Researcher: The binder covers a patch of strands and loops on a DUF1653 domain-containing protein from Eubacteriales, where nonpolar side chains lie among charged ones.

The target sequence is: MKEWEGKVVKHFKGDLYLILDTNVIHTETNERMIYYKALYGDYGTFVRPASMFAERCNSEQFEKYGQEYRFELAENKSRKK

The starting minibinder is: DIIDEYLEEFKEFAKKTGSKEELKKFIEENYIDALIVYAAYAEEKGLEVSFENVDKNADEFADWIIAQQ

Predicted complex (target, then binder):
Amino acid sequence: MKEWEGKVVKHFKGDLYLILDTNVIHTETNERMIYYKALYGDYGTFVRPASMFAERCNSEQFEKYGQEYRFELAENKSRKK
Amino acid sequence: DIIDEYLEEFKEFAKKTGSKEELKKFIEENYIDALIVYAAYAEEKGLEVSFENVDKNADEFADWIIAQQ
């Protein structure tokens, strides 16, 4: 997950998020949290457990959206067709 | 701030090249980084961030970057 810092990830439904910090520790639960910014709406910043970002899409979601994981790095290459 | 760092890179490129067309080409060639910079523009203008919107609004976005000088 460290490699995601400073990069945009795409939720399988299309929403985009900027990953700000991948090593935020919840002091009460000791969970590793990901600090991120939504690139839509009010552009809020949030934390969520890192495990949530590693979750896989189920077969229906994969068939519909074509994405294996619930979150994947947005491609950082030319948008050539 | 990550967005400010990327914005400064795009502003520096725009200043160095002096060309809106070269800036628009740079936006296309670096579209993920451009998406990050677009977030600042979109928040200011009340727009949504998407790859489609960067393409759709590229001319105005480039003007906005140039105006940040």
């Amino acid at each position: 997950m460290k490699e995601w810092e400073g990069k945009v990830v795409k939720h399988f439904k299309g929403d985009l998020y900027l990953i700000l910090d991948t090593n935020v520790i919840h002091t009460e639960t000791n969970e590793r949290m990901i600090y991120y910014k939504a690139l839509y709406g009010d552009y809020g910043t949030f934390v969520r457990p890192a495990s949530m970002f590693a979750e896989r899409c189920n077969s229906e979601q994969f068939e519909k959206y074509g994405q294996e994981y619930r979150f994947e790095l947005a491609e950082n290459k030319s948008r050539k067709k | 701030d990550i967005i400010d760092e990327y914005l400064e890179e795009f502003k520096e490129f725009a200043k160095k090249t002096g060309s809106k067309e070269e800036l628009k080409k740079f936006i296309e060639e670096n579209y993920i980084d451009a998406l990050i910079v677009y977030a600042a523009y979109a928040e200011e203008k009340g727009l949504e961030v998407s790859f489609e919107n960067v393409d759709k609004n590229a001319d105005e976005f480039a003007d906005w970057i140039i105006a940040q000088q």

Modeller: The binder's first and third helices cover target V8 and L18, while a binder loop meets target L39 and Y43. All structures and binding outcomes here are computed, and none has been measured. Each step mutates the reference, meaning the best design so far.

Researcher: In binder helix 4, V54 has no stable contact and D55 forms a salt bridge with target R79. Would V54I/D55E be preferred over the reference?

Modeller: No, neither is predicted to bind better, so the reference stays. E55 keeps the charge and the bridge, which may explain the tie. New loop contacts with target L39 and Y40 bring no evident benefit.

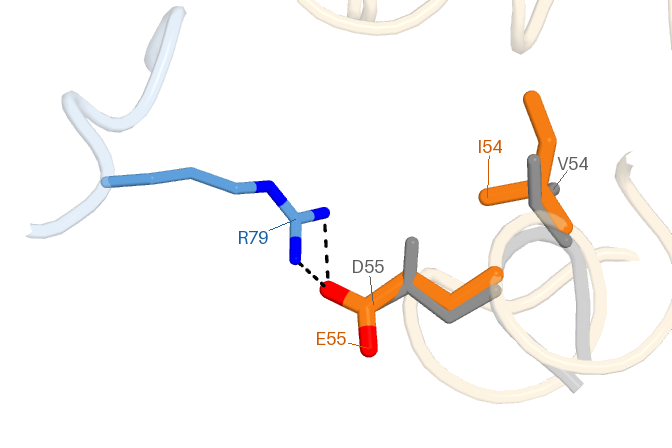
V54I/D55E near target R79, with old side chains gray, new ones orange and target residues blue. In every panel, a dashed line is a polar contact in that particular model; some don't hold up in repeat predictions, and the text doesn't count them.

Researcher: E43, in helix 3, rests against target Y43. What happens to affinity with E43W?

Modeller: Predicted affinity falls. The variant has no reliable pose, so it is only a guess that tryptophan is too bulky beside this target loop.

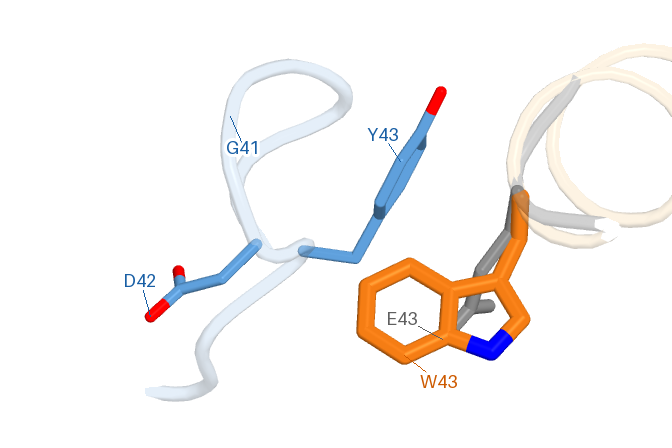
E43W overlaid on the earlier pose, with target G41, D42 and Y43.

Researcher: I2 in helix 1 touches target G6, L18 and L20, and F51 in helix 4 touches target L16. Is the binder worse after I2R/F51Y?

Modeller: Yes, it is predicted to bind worse, and its placement is uncertain. Both mutations add polarity against leucines, so either could be responsible.

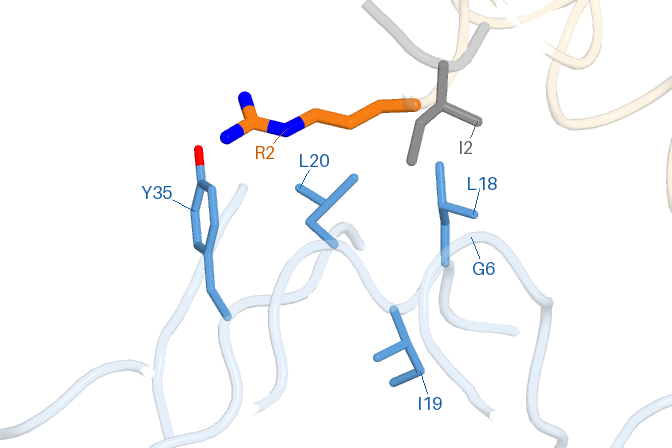
I2R with target G6, L18 and L20.

Researcher: The backbone of loop residue L47 hydrogen-bonds to target Y43, and D55 pairs with target R79. Is L47A/D55W a help, a hindrance or neither?

Modeller: Neither, by prediction, so the reference is unchanged. A47 only grazes target G41 and Y43, and W55 has no lasting partner, suggesting that the leucine side chain and the salt bridge are dispensable.

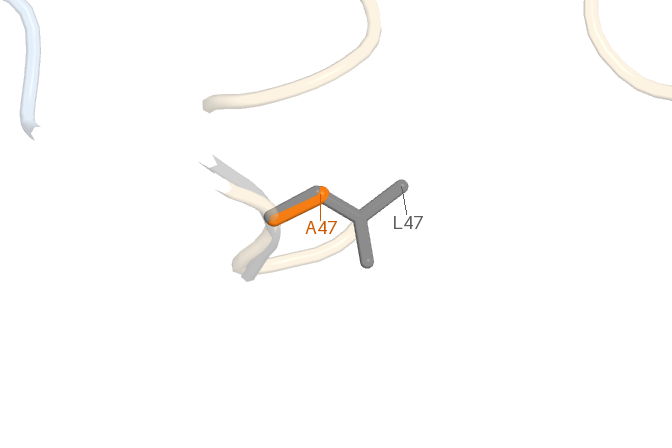
L47A, with the old binder overlaid on the new pose.

Researcher: In helix 3, D33 just reaches target N76, and I36 covers target V8 and L18. Would D33E/I36M be preferred?

Modeller: No, the reference is predicted to bind far better. No trustworthy pose emerges. Methionine's longer chain may fit poorly against those nonpolar strand residues, although an effect of D33E can't be excluded.

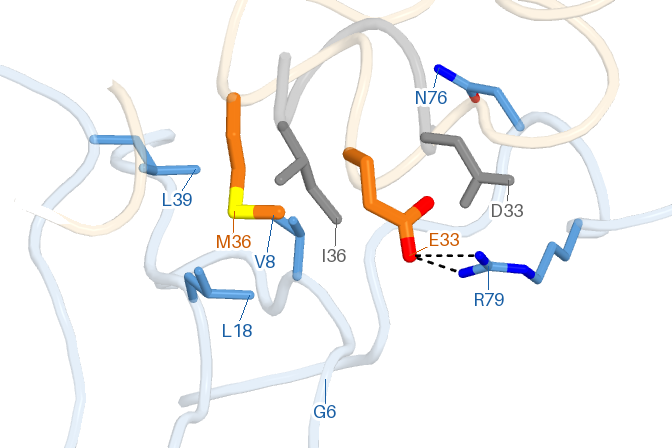
D33E/I36M with target V8, L18 and N76.

Researcher: I32, also in helix 3, lies against target A74, E75 and N76. What does I32N do to affinity?

Modeller: Modelled affinity rises, and this variant becomes the reference. N32 merely brushes target N76, so new contacts don't explain the gain. Perhaps a branched, nonpolar side chain is awkward against this largely polar loop.

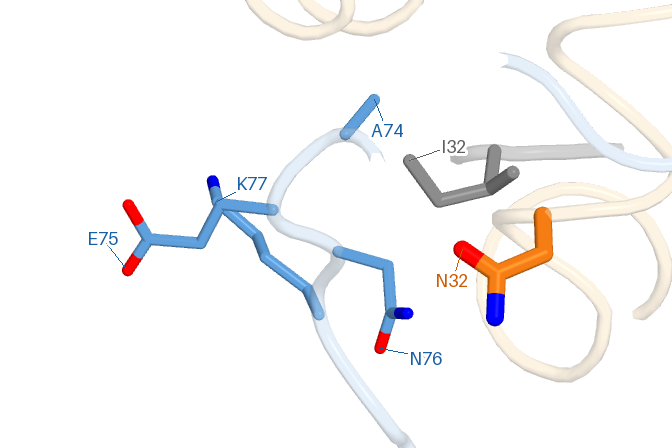
I32N with target A74, E75, N76 and K77.

Researcher: N32 has that light contact with target N76, and binder loop residue E48 has no regular partner. Is the binder worse after N32A/E48K?

Modeller: No, it is predicted to bind better, and both mutations carry forward. A32 only skims target K81, K48 leans on target Y40, and V49 gains a backbone hydrogen bond with target L39. A better-seated loop is a plausible cause, though the mutations aren't separated.

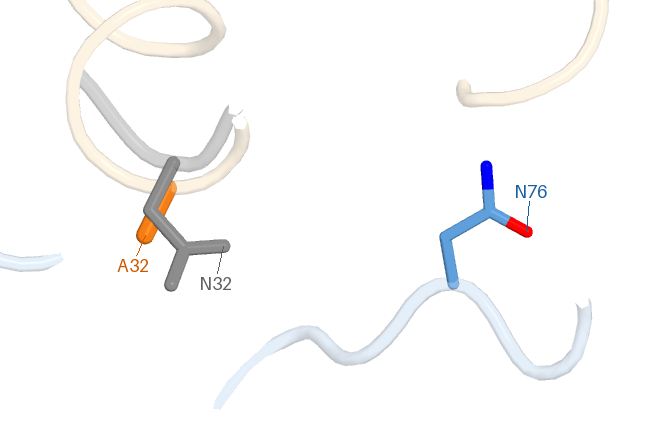
N32A beside target N76.

Researcher: E28 in helix 2 grazes target R79. In helix 3, Y31 touches that arginine and hydrogen-bonds to target N76, while L35 covers target V8. What is your verdict on E28D/Y31P/L35W?

Modeller: A large predicted hindrance, with no dependable pose. Proline could disturb the helix, or tryptophan could crowd target V8, but the blame can't be assigned.

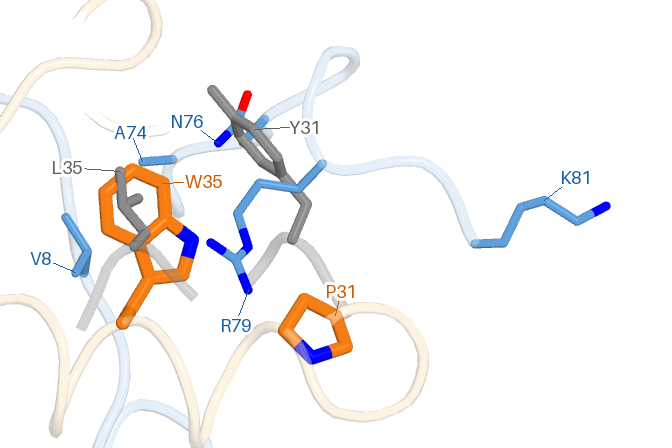
Y31P/L35W with target V8, N76 and R79.

Researcher: In the binder loop, L47 bonds through its backbone to target Y43. V49 touches target L16, L39 and Y43, alongside its backbone bond. Would L47Y/V49L be preferred?

Modeller: No, the reference is expected to bind better. Both backbone bonds survive, and L49 trades packing against target Y43 for a backbone hydrogen bond. K48 even gains a salt bridge with target D15, and A32 meets target E75, so the contacts don't readily explain the loss.

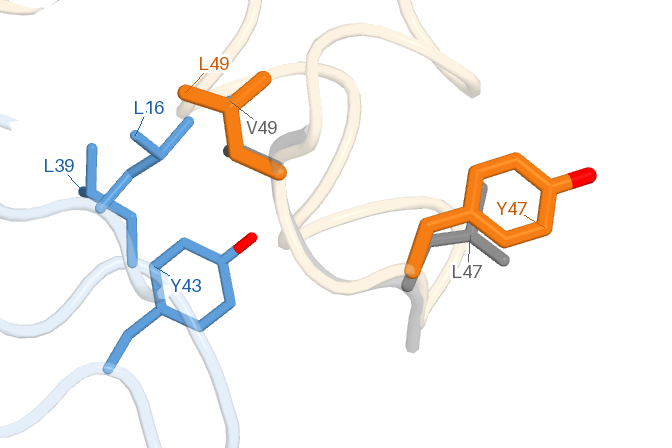
L47Y/V49L with target L16, L39 and Y43.

Researcher: L35 sits on target V8, and F51 now lies against target A74, E75 and N76. How does affinity respond to L35F/F51Y?

Modeller: Computed affinity falls sharply. The variant can't be placed reliably. A ring at 35 may fit poorly, or the hydroxyl at 51 may be costly to bury. Both ideas agree with earlier losses, but neither mutation appears alone.

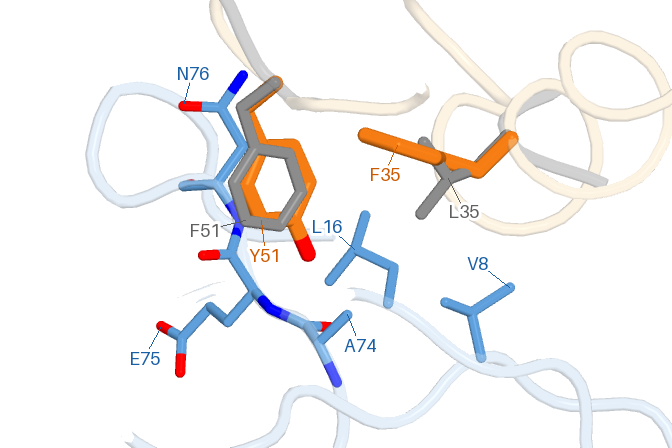
L35F/F51Y overlaid on the earlier pose, with target V8, L16, A74, E75 and N76.

Researcher: Back in helix 3, A32 hardly reaches target K81, and I36 rests on target L18. Is the binder worse after A32N/I36V?

Modeller: No, it is predicted to bind better and becomes the reference. N32 now nestles against target K7 and V8 and hydrogen-bonds to the backbones of target V8 and A74, while V36 keeps the contact with target L18. Elsewhere, D33 gains a salt bridge with target K7, Y31 meets target E75, and F51 meets target K10.

Asparagine makes none of these bonds in the earlier design with I36. The smaller valine may let the helix settle where the amide can reach the target backbone, so the pair may work together.

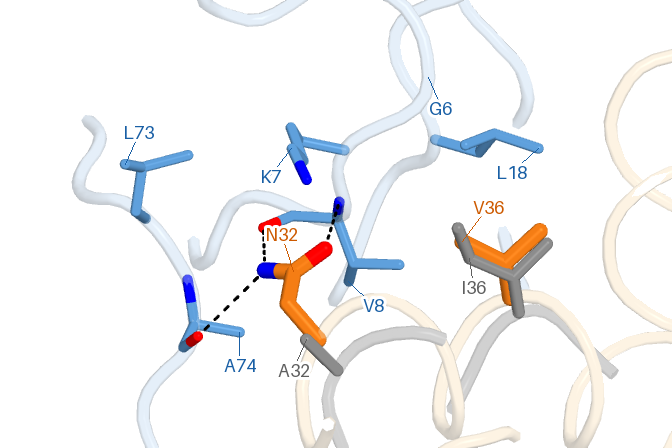
A32N/I36V with target K7, V8, L18 and A74.

Researcher: Y6 in helix 1 hydrogen-bonds to the backbone of target G6, Y31 lies on target E75 and N76, and L47 has its backbone bond to target Y43. Does Y6K/Y31F/L47I help, hinder or do neither?

Modeller: It is predicted to help, and all three carry forward. K6 has no persistent contact, F31 and I47 keep their predecessors' partners, and I2 picks up target L20. Helix 1 may sit more snugly, but these modest changes don't single out a cause.

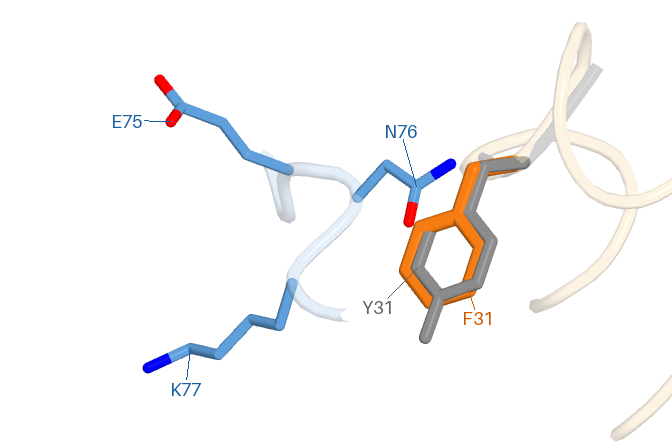
Y31F with target E75, N76 and K77.

Researcher: L35 still covers target V8 from helix 3. Would L35R be preferred?

Modeller: No, the reference is predicted to bind far better. R35 makes only glancing contact with target V8. The likely cost is replacing a close nonpolar fit with a charge that valine cannot complement. As a lone mutation, this gives direct evidence that position 35 matters.

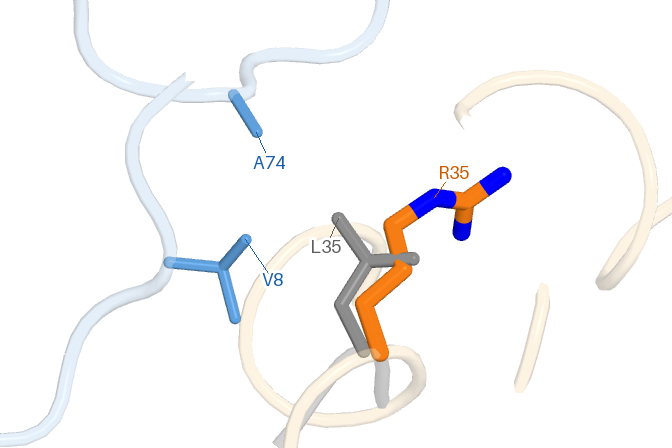
L35R with target V8 and A74.

Researcher: F31 lies on target E75 and N76, N32 bonds to the backbones of target V8 and A74, and K48 leans on target Y40. What happens to affinity with F31Y/N32I/K48E?

Modeller: Predicted affinity drops steeply. Y31 meets target N76 and K77, while I32 touches target E75 and loses the hydrogen bonds. E48 keeps its contact with target Y40 but sits near target D15, another negative charge. Although E43 gains a salt bridge with target K37, D33 loses its own with target K7, and helix 1 loses contact with target L20 and K37. Lost bonds and charge repulsion could both contribute.

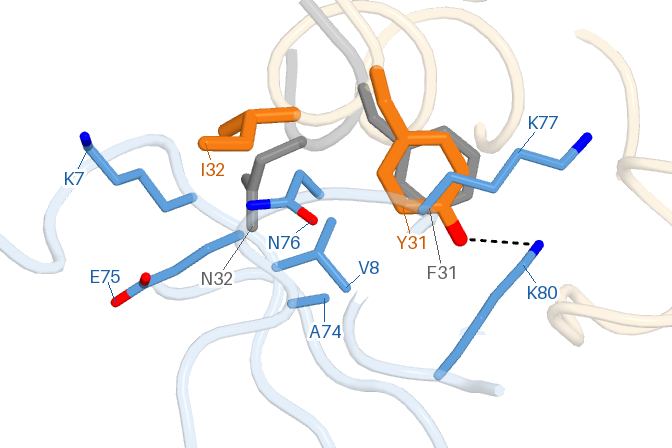
F31Y/N32I with target K7, V8, A74, E75, N76 and K77.

Researcher: In the reference, N32 has those same bonds and E43 rests against target Y43. Is the binder worse after N32I/E43H?

Modeller: Yes, it is predicted to bind far worse. H43 still touches target Y43, but I32 again shifts to target E75. F31 loses that partner, and the bridge from D33 to target K7 disappears. Isoleucine's side chain cannot hydrogen-bond, which makes N32I the likelier cause, though histidine may share the blame.

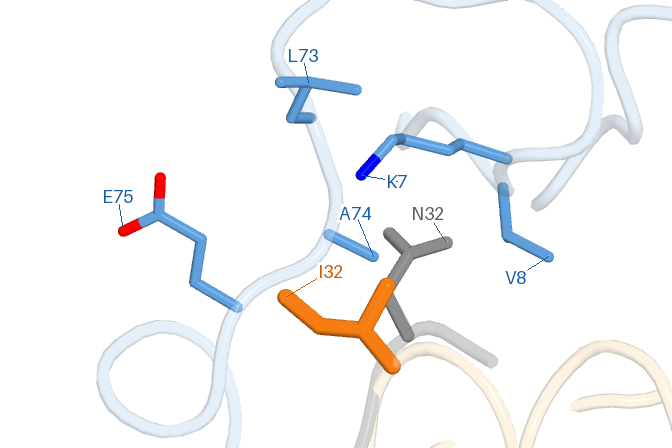
N32I with target K7, V8, A74 and E75.

Researcher: In the binder loop, I47 bonds through its backbone to target Y43. What is your verdict on I47R?

Modeller: It is predicted neither to help nor to hinder, so the reference stays. R47 keeps the bond, probably because a backbone contact asks little of the side chain.

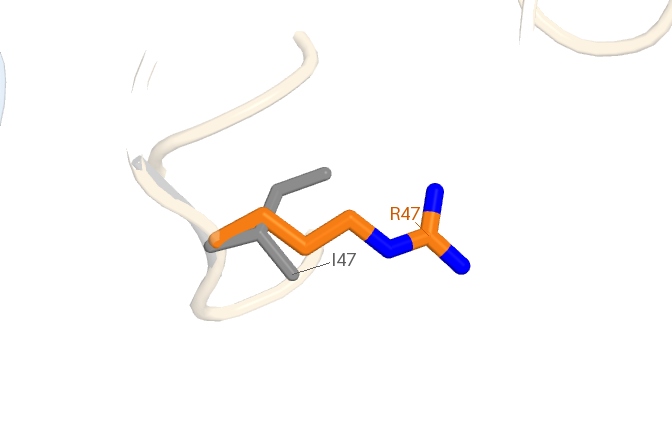
I47R in the binder.

Researcher: Which design comes out best overall?

Modeller: The one carrying Y6K/Y31F/I32N/I36V/L47I/E48K. It is predicted to bind far better than the start, with a confidently modelled interface.

Its sequence is: DIIDEKLEEFKEFAKKTGSKEELKKFIEENFNDALVVYAAYAEEKGIKVSFENVDKNADEFADWIIAQQ

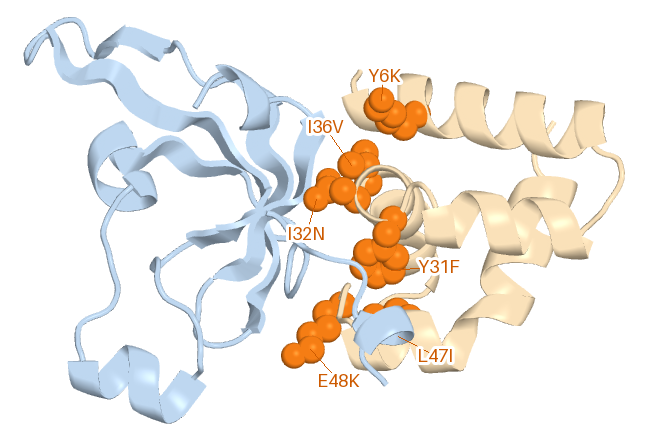
The final complex, with the target pale blue, the binder pale orange and side chains that differ from the start as orange spheres.

Researcher: So what does this target want from a binder?

Modeller: The predictions favor modest aliphatic side chains over its nonpolar strands, with L35 on target V8 and V36 on target L18. Beside them, they favor N32, whose amide reaches the target backbone in designs with V36, and the best design pairs D33 with target K7. Nonpolar I2, I3, F31 and F51 pack around this center. In the loop, V49 holds target L39 through both side chain and backbone, and lysine seems to suit position 48 better than glutamate, given nearby target D15. Positions 47 and 55 look fairly tolerant.

The clearest things to avoid are arginine at 35, isoleucine at 32 and tryptophan at 43. The predictions also disfavor rings at 35, methionine at 36, proline at 31, arginine at 2, tyrosine at 51 and the L47Y/V49L pair, though that evidence comes only from combined mutations.